# Minibinder variants against a Rhodobacterales receiver domain

The target is a response regulator receiver domain-containing protein from Rhodobacterales.

Target sequence: MANGTGSPLRDPGDRSVVIVEDDVLIAEDLAWMCRDFDLSVLETFYVGEGTAERILELAPRYVLMDVRLGGAIDGVEVARLVHDEAPSIRVVFVTGSNEPPTIQRINEDHPHRILIKPIAPQDLREAVEG

Starting binder sequence: SAEIRRELAEFFSAARSLYTEKISEAKRRQAVAGGEERRRIEETEIRPWKEWFAEKLEMRPQISAALNQ

Here is the predicted structure of the unmutated complex.
Amino acid sequence: MANGTGSPLRDPGDRSVVIVEDDVLIAEDLAWMCRDFDLSVLETFYVGEGTAERILELAPRYVLMDVRLGGAIDGVEVARLVHDEAPSIRVVFVTGSNEPPTIQRINEDHPHRILIKPIAPQDLREAVEG
Amino acid sequence: SAEIRRELAEFFSAARSLYTEKISEAKRRQAVAGGEERRRIEETEIRPWKEWFAEKLEMRPQISAALNQ
């Protein structure tokens, strides 16, 4: 659908984020850090199925996307679905491994950033500030 | 003070690092384990590390509030 009828519902200065991470405690930790950086955490998702559709509806500025999720759909697939429909959403991948096949697969989606777990607050701040 | 805030950031960074390492290690073994071993790893490694980290995260708002007085 064309978006020529008006602005998105988001404020242009919106500092919004969606978190996709299957470990609830890591998700809470990321959310705390995001809020410390004055980001608005719109929602947290713990599985890949159905998540791309919800992200597109929420239209965040950033998505913190864990690569490995516990279900049939991983974070790379969710990010690909989001990018196909809304390439302006900035996906920041969060991965527990920088193995070359994983990194190569991630880079095919043109991510905004790739962060290696465990996430240091400074690294996350840089990813969402610049 | 700025020094205390830096020390607390290092503490949570270290806790985060340890938790991530232990959970990742346990989950890798769990992924290839049989049913009884999967349950054992969950009960003796994953759940205790989750409880440990949850306690650390619960401390953070309280400490932050105290430092801002």
């Amino acid at each position: 659908m064309a978006n020529g009828t008006g602005s998105p519902l988001r404020d242009p200065g919106d500092r919004s984020v969606v978190i996709v991470e299957d470990d609830v405690l890591i998700a809470e930790d990321l959310a705390w850090m995001c809020r410390d950086f004055d980001l608005s955490v719109l929602e947290t998702f713990y599985v890949g199925e159905g998540t791309a559709e919800r992200i597109l509806e929420l239209a965040p500025r950033y998505v913190l996307m864990d690569v490995r999720l516990g279900g049939a759909i991983d974070g790379v697939e969710v990010a690909r679905l989001v990018h196909d429909e809304a390439p302006s959403i900035r996906v920041v991948f969060v991965t527990g491994s920088n193995e070359p096949p994983t990194i190569q697969r991630i880079n095919e989606d043109h991510p905004h950033r790739i962060l290696i777990k465990p996430i240091a607050p400074q690294d996350l701040r840089e990813a969402v500030e610049g | 003070s700025a020094e205390i805030r830096r020390e607390l950031a290092e503490f949570f960074s270290a806790a985060r690092s340890l938790y991530t390492e232990k959970i990742s290690e346990a989950k890798r073994r769990q992924a290839v384990a049989g049913g009884e071993e999967r349950r054992r790893i969950e009960e003796t490694e994953i759940r205790p590390w989750k409880e440990w980290f949850a306690e650390k995260l619960e401390m953070r708002p309280q400490i932050s509030a105290a430092l801002n007085q």

Every structure and outcome described here is computed, and none rests on a binding measurement.

## The end of helix 2

The first variant carries N68D, and its predicted affinity is essentially that of the starting design. Position 68 lies near the binder's C terminus, at the end of helix 2, where neither Asn nor Asp keeps up a contact with the target. The new negative charge apparently has nothing there to attract or repel. The starting design remains the template, the best design so far and the one on which each new variant is built.

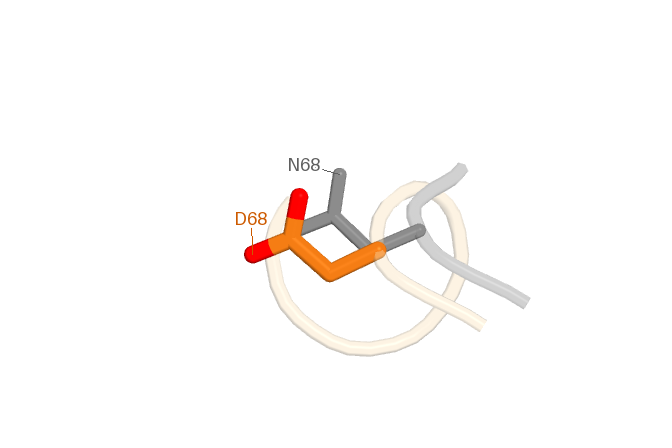
N68D, with no target residue near enough to draw; in the close-ups, old side chains are gray, new ones orange and target residues blue. Dashes in these pictures mark polar contacts in a single prediction; only those that persist from model to model count as bonds in the text.

With S64M, one turn back along the helix, predicted affinity is again about level. The binder's Ser64 only grazes the target's Trp32, whereas the longer methionine lies against it, a natural pairing of a flexible hydrophobic chain with an aromatic ring. Elsewhere, binder Arg16 gains a hydrogen bond to the backbone of target Ile119, and binder Phe53 reaches target Ile26. However, Arg16 leaves target Pro118, and binder Pro61 comes away from Trp32. The gains and losses may simply cancel, and the replacement is not kept.

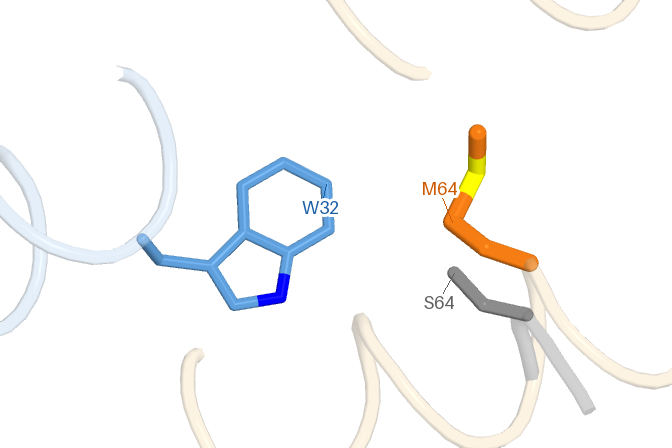
S64M beside the target's Trp32.

## Facing Asp23, Leu25 and Asp29

Combining R16N, Y19Q and R60K gives a far lower predicted affinity. In the template, the binder's Arg16 on helix 1 and Arg60 on helix 2 both form salt bridges with the target's Asp29. Arg16 also rests against target Met33 and Pro118, and Arg60 against Trp32. The binder's Tyr19 hydrogen-bonds to target Asp23 and lies against Leu25 and Ile26.

The variant cannot be placed reliably on the target, so its own contacts are unknown. Asparagine lacks arginine's reach and charge, glutamine has no ring, and lysine keeps the charge without the flat guanidinium group. Any of these differences could matter, and this variant cannot separate them.

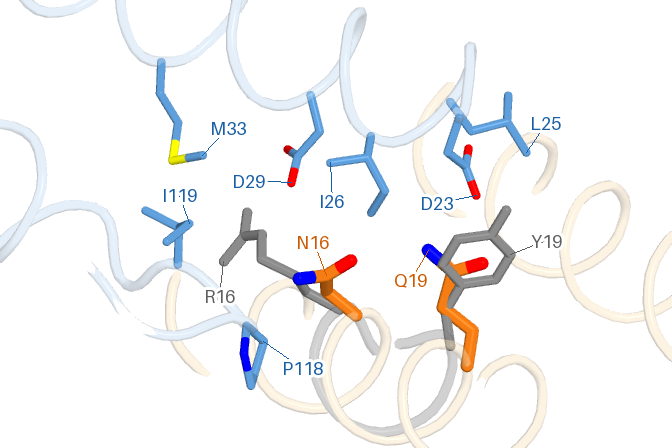
R16N and Y19Q laid onto the template's pose, with target Asp23, Leu25, Ile26, Asp29, Met33, Pro118 and Ile119.

On its own, F53M makes predicted affinity much lower. The binder's Phe53, on helix 2, sits against the target's Leu25, and with methionine in its place there is no dependable model of the complex. Methionine is also hydrophobic, but it is slimmer and more flexible, which suggests that this spot needs the shape or rigidity of the ring.

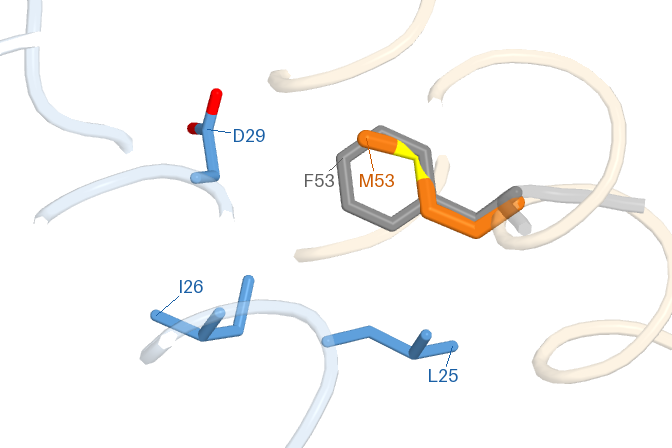
F53M with target Leu25, Ile26 and Asp29.

Predicted affinity is also far lower for F53I, and the binding mode is again unresolved. Isoleucine is shorter than phenylalanine and branches close to the backbone, so it probably cannot fill the same space beside target Leu25. Taken with the methionine result, this argues that hydrophobicity alone is not enough at binder position 53.

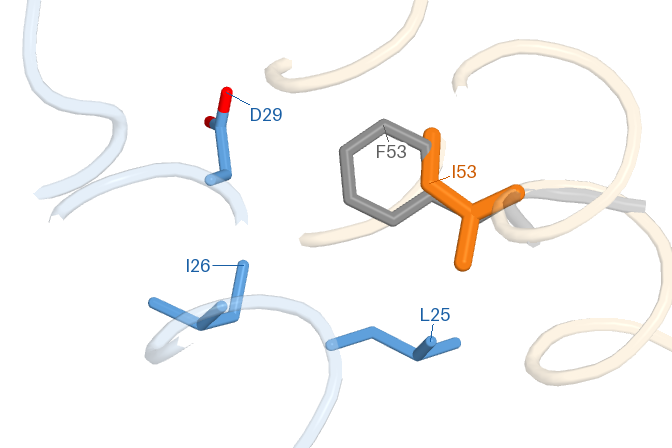
F53I overlaid on the template's pose, near target Leu25, Ile26 and Asp29.

The next variant, L57E, has a sharply lower predicted affinity. One turn beyond Phe53, the binder's Leu57 touches both Leu25 and Asp29 of the target. The variant settles into no clear arrangement, but the chemistry offers a likely reason. In the template's geometry, glutamate would press a carboxylate against a hydrophobic side chain and bring it close to another negative charge.

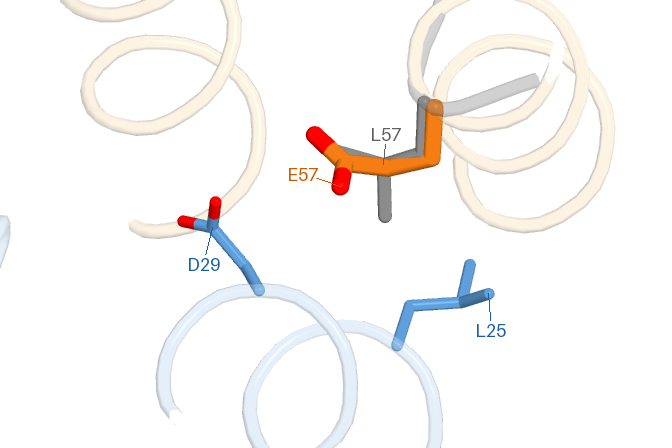
L57E set into the template's pose, next to target Leu25 and Asp29.

For R60V, predicted affinity comes out far lower than the template's. The binder's Arg60 does two jobs, pairing its charge with target Asp29 and laying its long side chain against target Trp32. Valine is neutral and short, so it cannot form the salt bridge and would offer the ring much less surface. No trustworthy complex emerges to show which loss matters more, but Arg16 does not appear able to make up for the missing arginine.

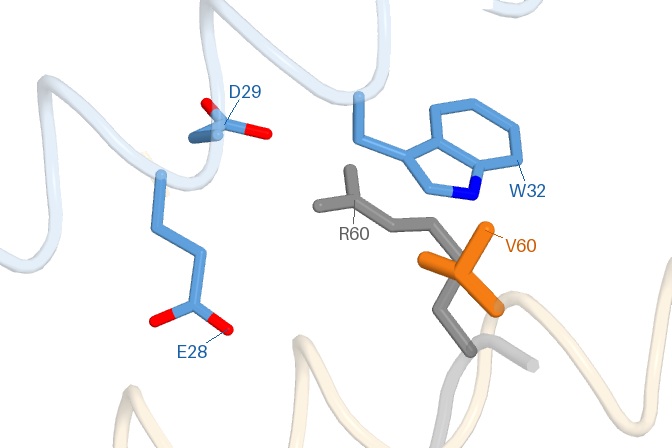
R60V with target Glu28, Asp29 and Trp32.

Y19F, I23L and F53E together leave predicted affinity much lower, with the binder's placement uncertain. Phenylalanine at binder position 19 lacks the hydroxyl that tyrosine offers to target Asp23. Glutamate at 53 would put a charge where a ring had met target Leu25. The binder's Ile23 only brushes target Asp23, so leucine there looks the mildest change. The earlier single replacements make position 53 a strong suspect, but they do not tell us what the tyrosine hydroxyl is worth.

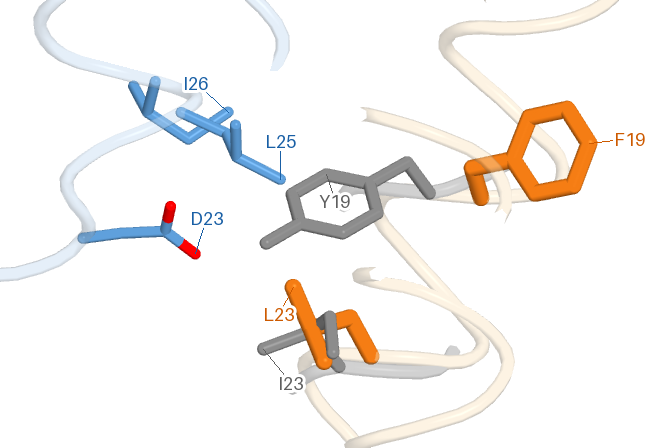
Y19F and I23L laid onto the template's pose, with target Asp23, Leu25 and Ile26.

A variant with Y19A, A54P and L57P likewise has far lower predicted affinity. All three original binder residues touch the target's Leu25, and alanine at 19 also gives up the group that bonds to target Asp23. The prolines fall within helix 2, where they cannot donate the usual backbone hydrogen bonds and may kink the chain. With no credible complex to inspect, damage to the fold cannot be distinguished from damage to the interface.

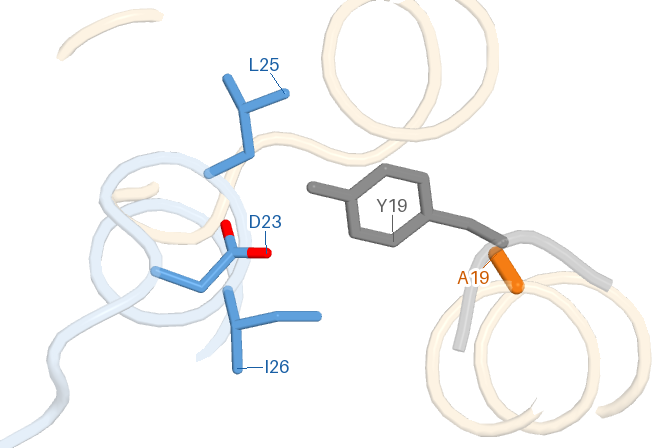
Y19A overlaid on the template's pose, near target Asp23, Leu25 and Ile26.

When Y19M, F53Y and A54K are made together, predicted affinity is much lower and the docking is unreliable. Methionine at binder position 19 cannot reproduce tyrosine's hydrogen bond to target Asp23. Tyrosine at 53 keeps a ring but adds a polar group near target Leu25, and lysine at 54 brings length and charge where a methyl group had met that same leucine. Crowding is plausible, though no one replacement can be blamed.

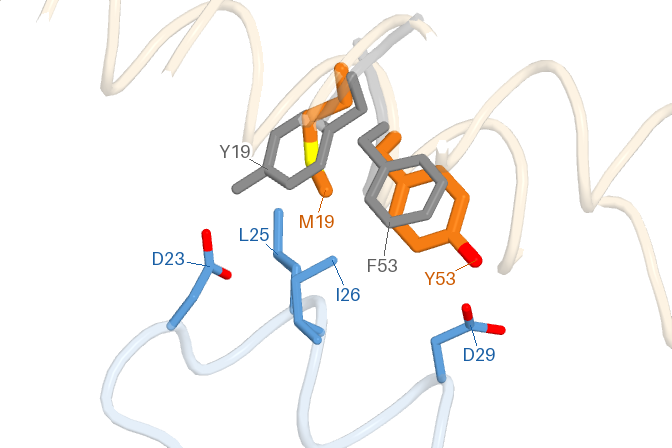
Y19M and F53Y set into the template's pose, with target Asp23, Leu25, Ile26 and Asp29.

## Around Trp32 and Met33

K27R, R60I and P61Y yield a far lower predicted affinity. In the template, the binder's Lys27 has only a glancing contact with target Asp22, and arginine preserves its charge. Binder Arg60 and Pro61 both lie against target Trp32. Isoleucine at 60 cannot form the salt bridge to target Asp29, as valine could not, and that may be explanation enough. Since the variant has no well-defined position on the target, we cannot tell whether Tyr61 could stack with the tryptophan.

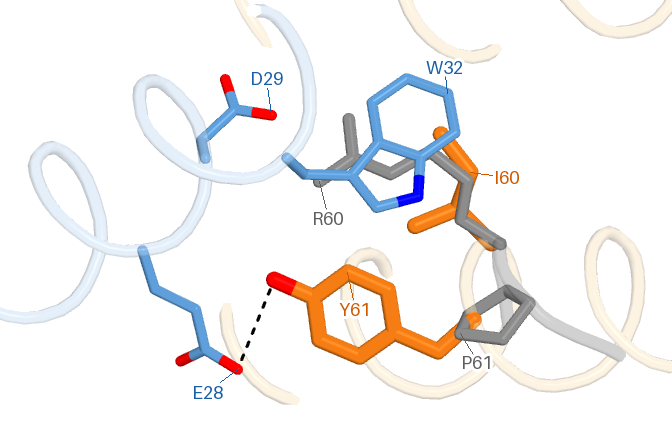
P61Y and R60I with target Glu28, Asp29 and Trp32.

Predicted affinity is much lower, too, with R16L, F53W and R60L, and no convincing complex forms in the model. Leucines might suit the hydrophobic surfaces of target Met33 and Trp32, but they leave target Asp29 without either of its arginine partners. Tryptophan at binder position 53 also needs more room beside target Leu25 than phenylalanine does. The result fits a need for charge pairing at Asp29 without isolating it.

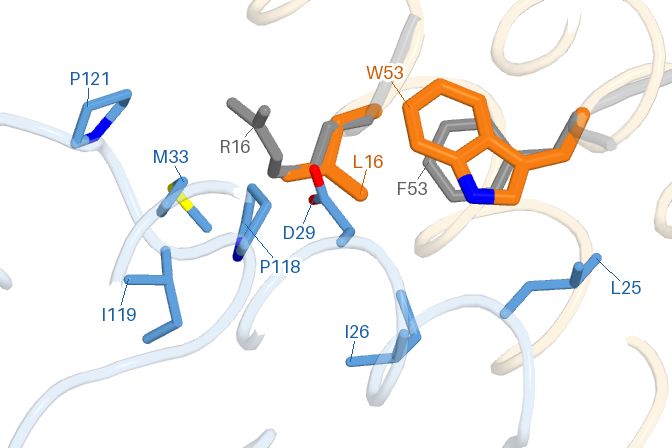
R16L and F53W laid onto the template's pose, among target Leu25, Ile26, Asp29, Met33, Pro118, Ile119 and Pro121.

## The Pro118 and Trp32 edges

With F12M, S17V and I23M, all on the binder's helix 1, predicted affinity is higher. Position 12 has no lasting contact with the target as either Phe or Met. Val17 only skims target Pro118, as Ser17 did, and Met23 loses the faint contact that Ile23 had with target Asp23. Elsewhere, binder Arg16 now reaches target Pro121, while Tyr19 leaves target Leu25 and Pro61 leaves target Trp32.

These contacts do not explain the gain. Helix 1 may be settling a little differently, but no single replacement can take the credit. All three are carried forward, and this variant becomes the template.

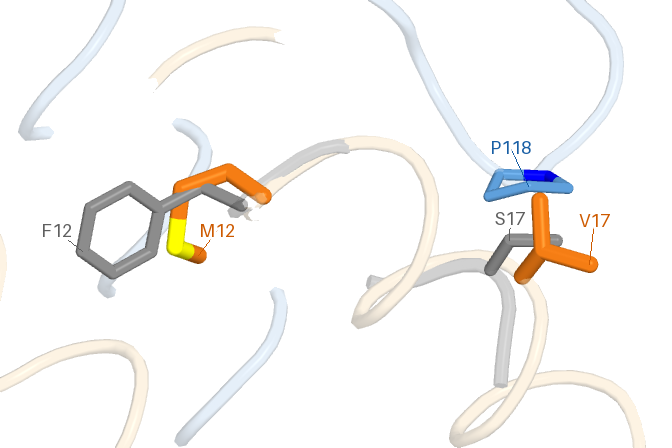
S17V and F12M with the target's Pro118.

On this new template, V17S, R47A and S64F leave predicted affinity about where it was. The restored Ser17 grazes target Pro118 just as valine does, and binder position 47 stays clear of the target as either Arg or Ala. Phe64 meets target Trp32, which Ser64 does not steadily touch in this template. That aromatic contact brings no net gain, either because it is worth little or because the other replacements offset it. None of the three is kept.

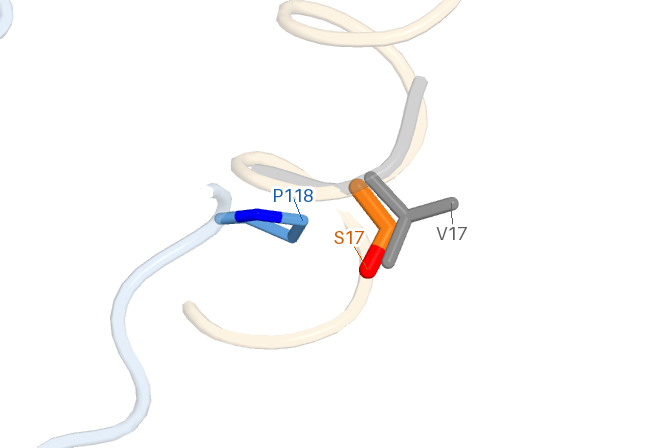
V17S beside the target's Pro118.

S64M, now made in the background of Met12, Val17 and Met23, gives a higher predicted affinity. Methionine reaches target Trp32 where serine had no stable contact, and this time no other contacts are traded. In the starting design the same replacement came with the loss of the contact between binder Pro61 and Trp32. Here that contact is already gone, so the methionine may count as a net addition. The variant becomes the template, and it shows that a replacement's value can depend on the rest of the sequence.

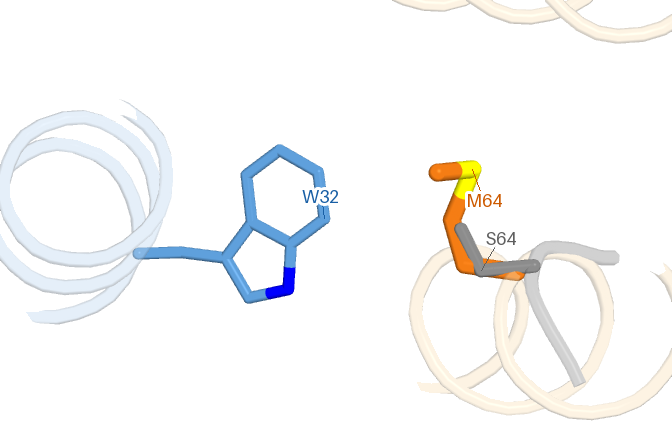
S64M against the target's Trp32.

## Helix 2 away from the contact face

Under W52F, predicted affinity is far lower, and the binder can no longer be placed with any assurance. The binder's Trp52 has no persistent contact with the target, so interface contacts do not account for this. It does sit next to Phe53, and its large indole may support the binder's fold or hold helix 2 in position in a way the smaller ring cannot. The template keeps Trp52.

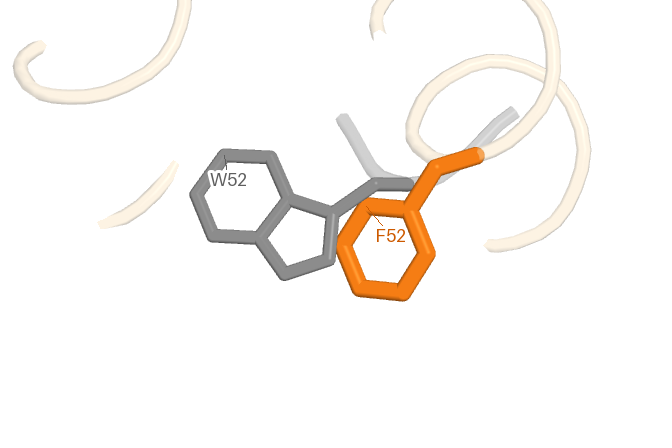
W52F, with no target residue close enough to be drawn.

A66L makes no appreciable difference to predicted affinity. Neither alanine nor leucine at this position near the binder's C terminus engages the target, and both are comfortable in a helix. The added bulk seems to be tolerated without contributing anything, and the template stays as it is.

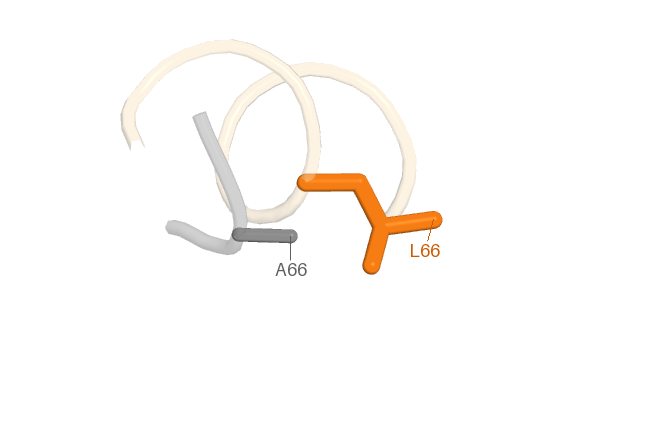
A66L, which has no target residue within drawing distance.

## What the target wants from a binder

The best design overall carries F12M, S17V, I23M and S64M. Its predicted affinity is far higher than that of the starting design, and its interface is modelled with confidence.

Final binder sequence: SAEIRRELAEFMSAARVLYTEKMSEAKRRQAVAGGEERRRIEETEIRPWKEWFAEKLEMRPQIMAALNQ

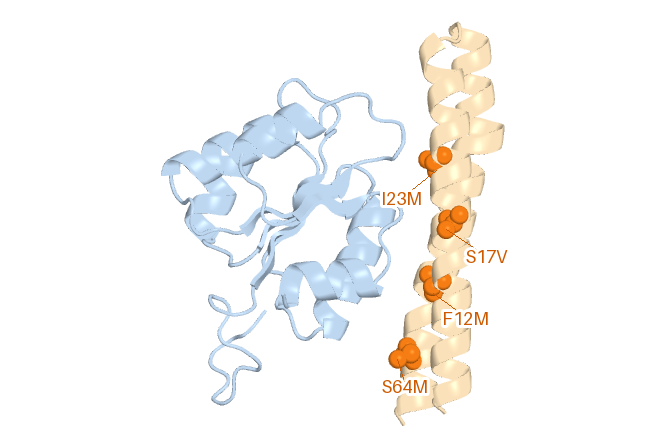
The whole final complex, with the target in pale blue, the binder in pale orange and the side chains that differ from the start as orange spheres.

The predictions favor long, positively charged side chains converging on the target's Asp29. Binder Arg16 forms a salt bridge there while lying against target Met33 and Pro121, and Arg60 does so while lying against Trp32. The evidence is firmer for position 60, since Arg16 is only ever replaced along with other residues.

Around the target's Leu25, the predictions favor a closely fitted nonpolar surface, supplied by binder Phe53, Ala54 and Leu57, with Lys50 also in contact. Position 53 appears to need its ring, and position 57 an uncharged, hydrophobic side chain. On helix 1, Tyr19 hydrogen-bonds to target Asp23 and covers Ile26, although its contribution is never tested alone, and Thr20 rests against target Lys117 and Pro118. At the other edge, Met64 against target Trp32 raises predicted affinity once the three helix 1 replacements are present.

The predictions argue against shortening and neutralizing Arg60, placing an acid at 57, exchanging Phe53 for methionine or isoleucine, and shrinking Trp52, even though it lies outside the interface. Prolines at 54 and 57 are best avoided on general structural grounds. Positions 66 and 68 tolerate the replacements tried, with no predicted gain.